Scientist: The target is a four helix bundle protein from Bacillota.

Target sequence: MTDQLARAGTSVGANIHEAQYAQSKKDFIAKLEIALKESNETSCWLKLMYETKRIDLASYKYAEKLCGNIRRLLIASCKTAKENPQ

Starting minibinder: MRRRRRRRLYRRLRRYLRRAARRLRRRGGSYQDEARAIMLERAIDVVDEAEAFDEAGDPEGARAFAFFLLAIVDGAGPSREAREIVRELLAEP

Backbone model:
């Protein structure tokens, strides 16, 4: 579990980091959308782990809550960037 | 001792994130500043959940998301203190 979560977190973080150096609004949004896609893939993986009994309900609930917060962060940031004319 | 120190680290990180978001909100205007402020504000919820995960007995799970927090911290501007906080969370047994 930890190794796959570390890989997912690293990939999401790298795309958010790269967005800070984006040269255009389009590039900025694209990097955040890649991170969003990866957070969705992590959610699918967590559900699989729970359904196959690799993690218990408590661990799944906490990890899914964390992943959900990350996803909501990315959605809100993308929306704000798309809507800002500047 | 270790749990108390980790709680202090999470508290310090939240404080940093709140201050950074307020600075960006005061400056305002650009899509980067607005998106970055949103990231920092939402990142506090991420810190809360990571701490809950840590306290539930899986600090390695909390460490997995520490790399994500590093990206957010760097987006708010360079801060030796914030980077040290996250590094200490990563280093915990």
């Amino acid at each position: 579990m930890t190794d796959q979560l570390a890989r997912a977190g690293t990939s999401v973080g790298a795309n958010i980091h790269e967005a800070q150096y984006a040269q255009s609004k389009k590039d900025f949004i694209a990097k955040l959308e890649i991170a969003l896609k990866e957070s969705n893939e992590t959610s699918c993986w967590l559900k699989l782990m729970y359904e196959t009994k690799r993690i218990d309900l408590a661990s799944y609930k906490y990890a899914e809550k964390l992943c959900g917060n990350i996803r909501r962060l990315l959605i809100a940031s993308c929306k704000t960037a798309k809507e800002n004319p500047q | 001792m270790r749990r108390r120190r980790r709680r202090r680290l999470y508290r310090r990180l939240r404080r940093y994130l709140r201050r950074a978001a307020r600075r960006l909100r005061r400056r305002g205007g650009s899509y980067q500043d607005e998106a970055r402020a949103i990231m920092l504000e939402r990142a506090i919820d991420v810190v809360d959940e990571a701490e809950a995960f840590d306290e539930a007995g899986d600090p390695e799970g909390a460490r997995a998301f520490a790399f994500f927090l590093l990206a957010i911290v760097d987006g708010a501007g360079p801060s030796r203190e914030a980077r040290e906080i996250v590094r200490e969370l990563l280093a915990e047994p």

Colleague: All structures and binding effects here are computed rather than measured.

Scientist: Binder M39, in helix 2, packs against target I16, L32, L73 and S77, and binder F65, in helix 3, against target L66. Would you expect M39F+F65H to help engagement?

Colleague: No, it should greatly hinder it. No reliable bound arrangement emerges. A rigid ring may fit worse than flexible methionine, and polar histidine may suit leucine poorly.

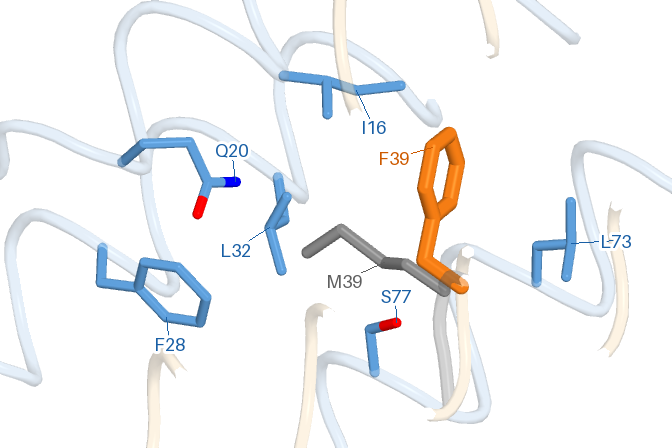
M39F near target I16, L32, L73 and S77, with the old side chain gray, the new one orange and target residues blue. Dashes in these pictures mark polar contacts in a single prediction; the description keeps to bonds found in a majority of the models.

Scientist: Binder loop residue S30 grazes target N84 and Q86, while R42 in binder helix 2 rests on target L73. Does S30N+R42W bind more tightly than the parent, our best design so far?

Colleague: No, far less tightly, by prediction. Its placement is uncertain. Tryptophan may be too broad to replace arginine's slender chain, though the loop mutation could contribute.

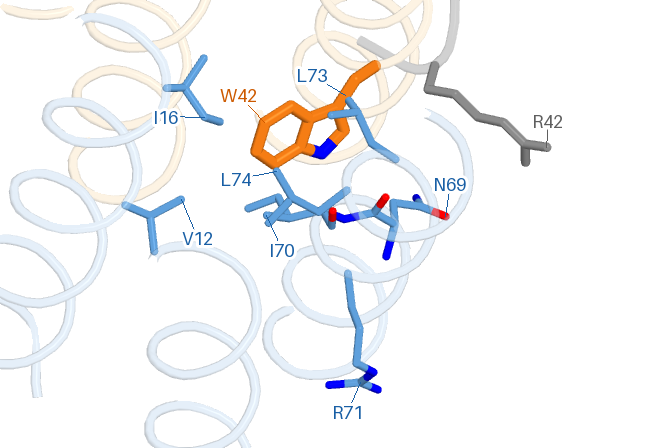
R42W laid onto the parent's pose, near target N69, I70 and L73.

Scientist: Binder F68, in helix 3, contacts target V12, I70 and L73, sharing that leucine with binder M39. Up, down or flat: how does M39F+F68A affect binding?

Colleague: Down, the prediction says, with no dependable complex to inspect. Alanine gives up hydrophobic surface, and a ring at 39 apparently does not compensate.

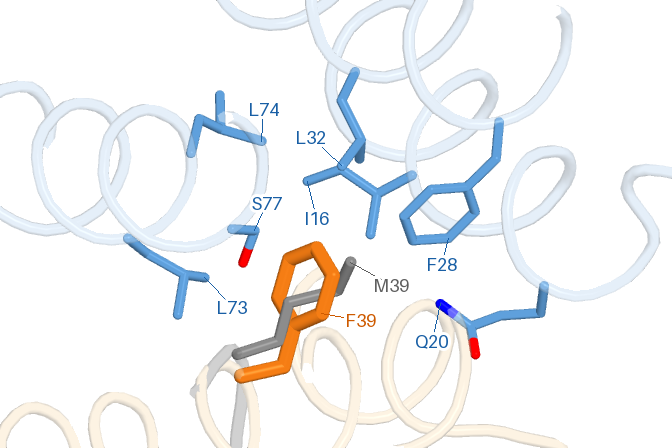
M39F among target I16, F28, L32 and L73.

Scientist: In binder helix 2, D45 brushes target N69 and A50 makes no lasting target contact. Characterise the effect of D45Q+A50Y.

Colleague: Unfavourable: predicted binding suffers, and the docking is unresolved. Such sparse original contacts do not explain the loss.

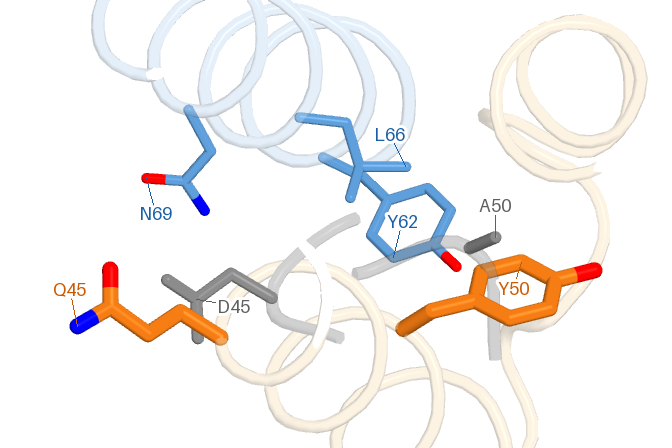
D45Q+A50Y with target Y62, L66 and N69.

Scientist: Binder Q32, in helix 2, has no consistent target partner, and G75, in helix 3, just reaches target Q20. Is binding lower or higher after Q32R+G75A?

Colleague: Higher, as modelled, so this becomes the parent. Binder R32 hydrogen-bonds to the backbone of target A19, Q20 and A22 and lies against F28. Binder A75 skims target I16 and Q20. Arginine plausibly suits the carbonyls exposed at a helix end, while alanine may steady the binder's helix; either could help.

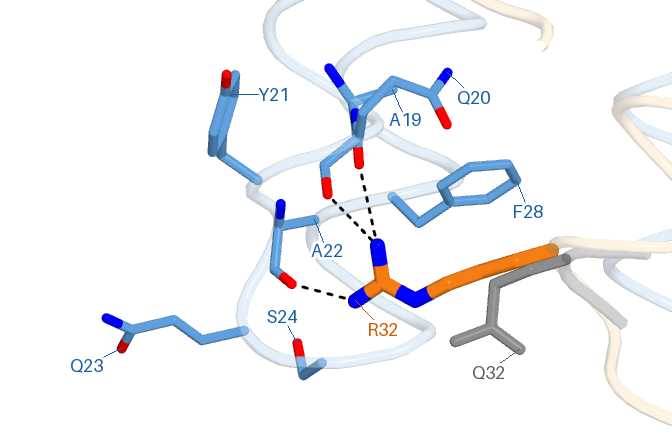
Q32R beside target A19, Q20, A22 and F28.

Scientist: Binder M39 still meets target I16, L32, L73 and S77, and F53, further along helix 2, meets target Y62. Summarise the consequence of M39H+F53A.

Colleague: Reduced predicted binding. Binder H39 hydrogen-bonds to target S77 but loses L32, while binder A53 still reaches target Y62. That tyrosine gains other partners, but contacts with target V12 and G13 are lost. The new polar bonds probably cannot repay the reduced hydrophobic burial.

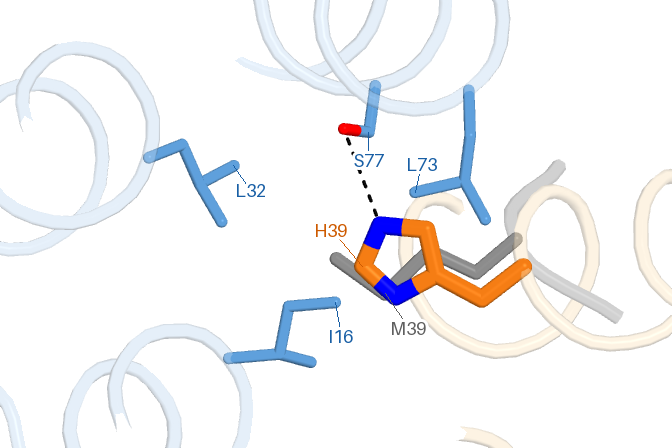
M39H with target I16, L32, L73 and S77.

Scientist: Binder A35, a turn from M39 and its hydrophobic patch, touches target F28 and makes a backbone hydrogen bond to target S77. Should A35F+M39I help engagement?

Colleague: No, it is expected to hinder it severely. The binder finds no clear position. Phenylalanine may crowd a space suited to alanine, and branched isoleucine lacks methionine's reach.

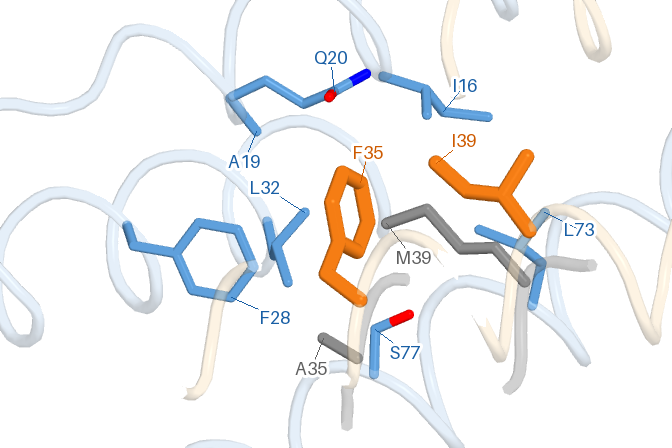
A35F+M39I near target I16, F28, L32 and S77.

Scientist: E49 in binder helix 2 forms a salt bridge with target K65, and E60 in binder helix 3 grazes target T2. Does E49K+E60V bind more tightly than the parent?

Colleague: No, it is predicted to bind much less tightly, without a well-defined complex. Placing lysine opposite lysine likely turns attraction into repulsion, although valine's share is unknown.

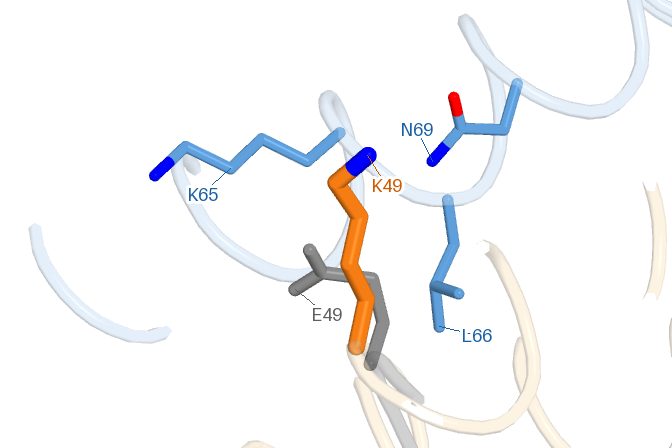
E49K beside target K65, L66 and N69.

Scientist: Binder E34, in helix 2, hydrogen-bonds to target N84, and binder F68 covers target V12, I16, I70 and L73. Up, down or flat for E34S+F68E?

Colleague: Flat: computed binding is about the same, and the parent stays. Binder S34 keeps the bond to target N84. Binder E68 lies against target L66, N69 and I70, and both it and binder E49 hydrogen-bond to that asparagine. These bonds may offset losing the ring.

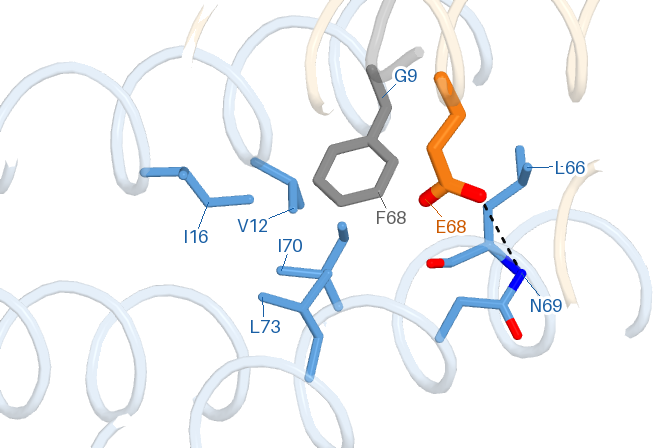
F68E among target V12, L66, N69, I70 and L73.

Scientist: Binder loop residue G29 bonds through its backbone to target N84, and binder M39 sits against the patch around target L73. How would you characterise G29N+M39Y?

Colleague: Very unfavourable: modelled binding suffers badly, leaving no trustworthy contacts. The loop may need glycine's flexibility, or tyrosine may fit the patch poorly.

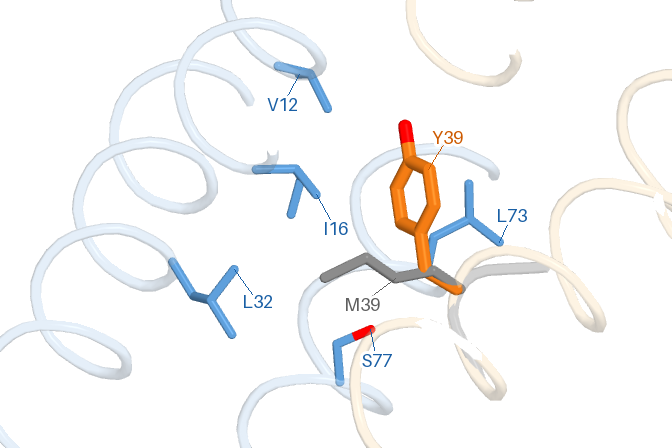
M39Y near target I16, L32, L73 and S77.

Scientist: Binder I38, in helix 2, rests on target A76 and T80, while I72, in helix 3, only brushes target L73. Is binding lower or higher after I38L+I72F?

Colleague: Far lower, by prediction, with no settled binding mode. Both positions stay hydrophobic, so shape is the likely problem: altered branching at 38 or extra bulk at 72.

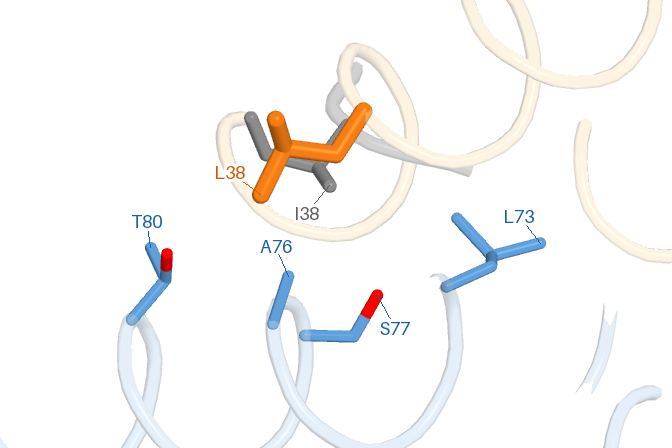
I38L with target L73, A76, S77 and T80.

Scientist: Again take binder I38, on target A76 and T80, and binder E60, faintly touching target T2. Summarise the consequence of I38T+E60R.

Colleague: Enhanced predicted binding, and both mutations carry forward. Binder T38 contacts target A76, S77 and T80, hydrogen-bonding to T80, while binder R60 packs against and hydrogen-bonds to target T2. Binder E34 and A35 lose their bonds to target N84 and S77. Threonine seems suited to this partly polar surface, but the credit cannot be divided.

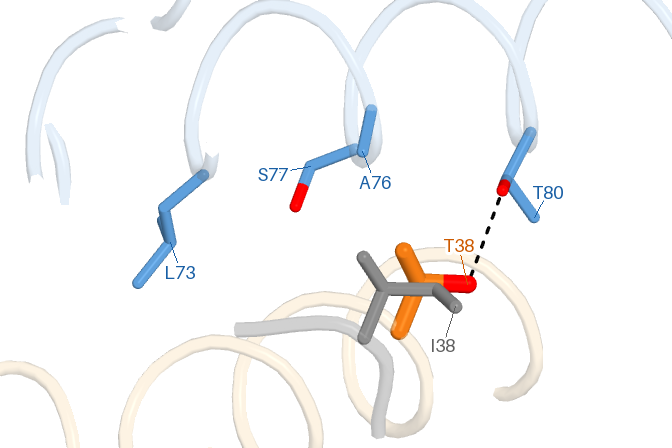
I38T with target L73, A76, S77 and T80.

Scientist: In binder helix 2, R36 hydrogen-bonds to target Q20, and M39 contacts target I16, L32 and L73, with a backbone bond to S77. Would you expect R36L+M39Y to help?

Colleague: No, it should strongly hinder engagement. Binder L36 touches target Q20 without the hydrogen bond, and binder Y39 loses target L32. Binder A75 gains contacts, but its helix loses packing against target V12 and G13. The missing bond and altered packing may both matter.

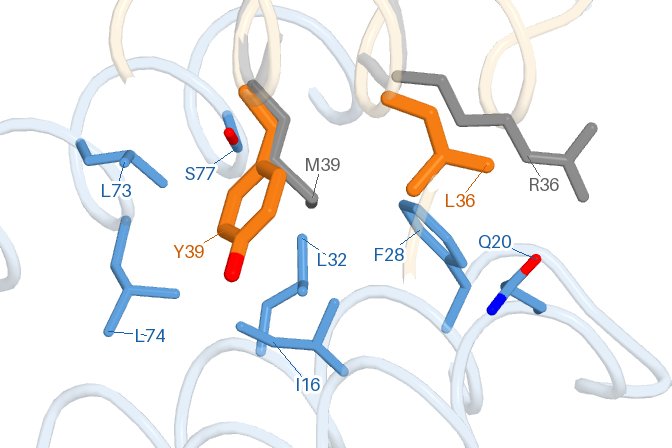
R36L+M39Y near target I16, Q20, L32 and L73.

Scientist: Binder E49 retains its salt bridge to target K65, and binder A76, in helix 3, has no stable target contact. Does E49N+A76V bind more tightly than the parent?

Colleague: Yes, more tightly in the prediction, making it the new parent. Binder N49 stays against target K65 and hydrogen-bonds to N69, while binder V76 lightly touches target I16 and Q20. Binder R60 and A64 now pack against target Y62, as packing with target L5 and G13 fades. A neutral amide, a resettled helix 3 or both may outweigh the lost salt bridge.

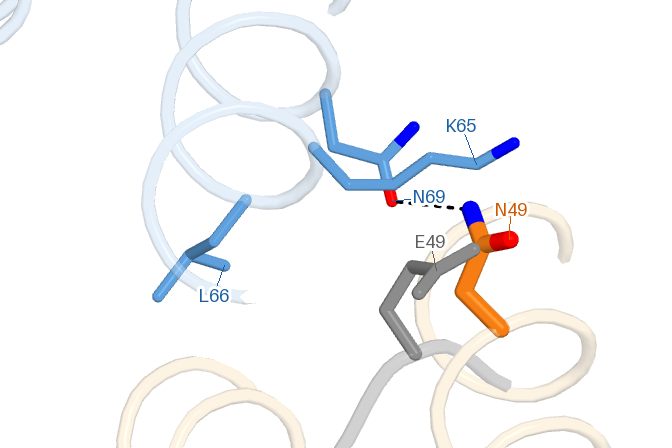
E49N beside target K65, L66 and N69.

Scientist: Binder M39 now contacts target I16 and L73, and A71 in binder helix 3 grazes target G13. Up, down or flat for M39F+A71D?

Colleague: Sharply down, as computed. Binder F39 adds target L74 and S77, but binder R32 and T38 lose packing against target F28 and T80, respectively. Binder D71 skims target G9 and G13, which offer no countercharge. The ring may displace its neighbours, and aspartate may be costly to bury.

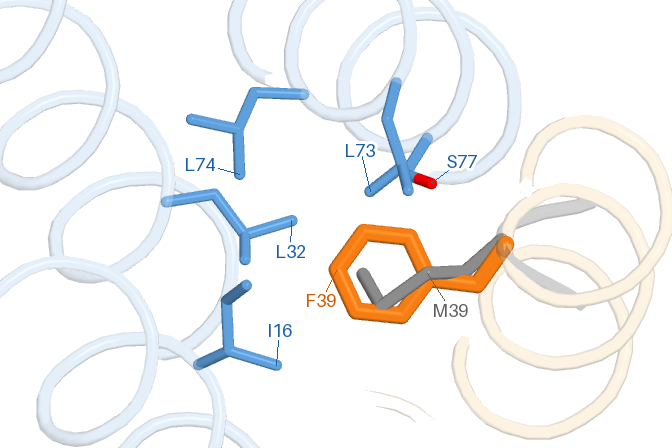
M39F among target I16, L73, L74 and S77.

Scientist: Binder V46, in helix 2, leans on target N69, with binder M39 still on target I16 and L73. Characterise M39F+V46I.

Colleague: Strongly unfavourable for predicted binding. Binder I46 keeps target N69, and binder F39 adds target L32 and S77. However, binder Y31 loses its bond to the target S24 backbone, and binder T38 and F65 lose packing against target T80 and N69. Extra central bulk may loosen the surrounding interface.

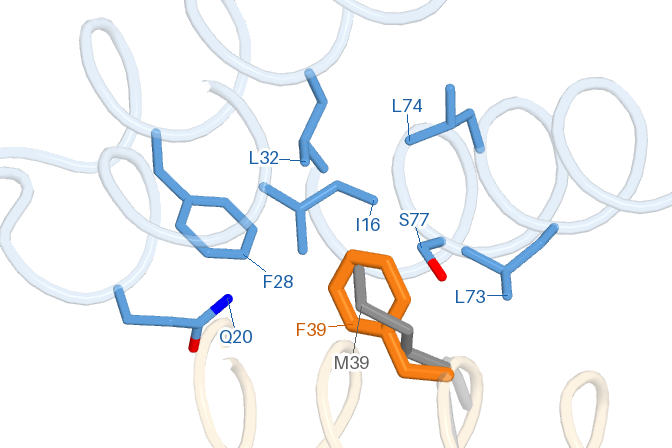
M39F with target I16, L32, L73 and S77.

Scientist: Which design is best overall?

Colleague: The one carrying Q32R+I38T+E49N+E60R+G75A+A76V. It is predicted to bind far better than the start, with a confidently modelled interface.

Its sequence: MRRRRRRRLYRRLRRYLRRAARRLRRRGGSYRDEARATMLERAIDVVDNAEAFDEAGDPRGARAFAFFLLAIVDAVGPSREAREIVRELLAEP

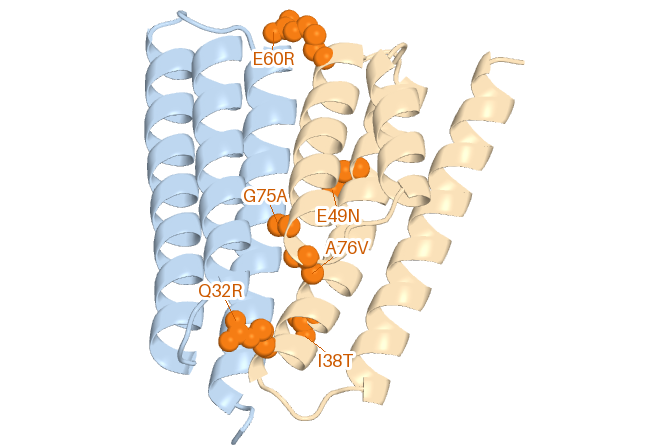
The final complex, with the target pale blue, the binder pale orange and side chains that differ from the start as orange spheres.

Scientist: What does this target want from a binder?

Colleague: The predictions favour a closely fitted hydrophobic centre surrounded by hydrogen bonds. Binder M39 and F68 cover target I16 and L73, binder F65 meets target L66, and binder F53 and A64 meet target Y62. At the other end, binder Y31, R32 and small A35 gather around target F28, with the tyrosine and arginine also bonding to the target backbone.

The favoured polar partners are binder R36 for target Q20, T38 for target T80, N49 for target N69, and R60 for target S59 and Y62. Small nonpolar side chains suit binder positions 75 and 76, near target I16.

The predictions also favour keeping flexible methionine at 39, since every variant with a ring or isoleucine there fares worse, even when that residue gains contacts. Position 68 seems more tolerant, accepting glutamate alongside E34S. They argue against large rings at binder 35, 42, 50 and 72, aspartate at 71, and a positive charge facing target K65. Because all these mutations come in pairs, each single-position preference remains an inference.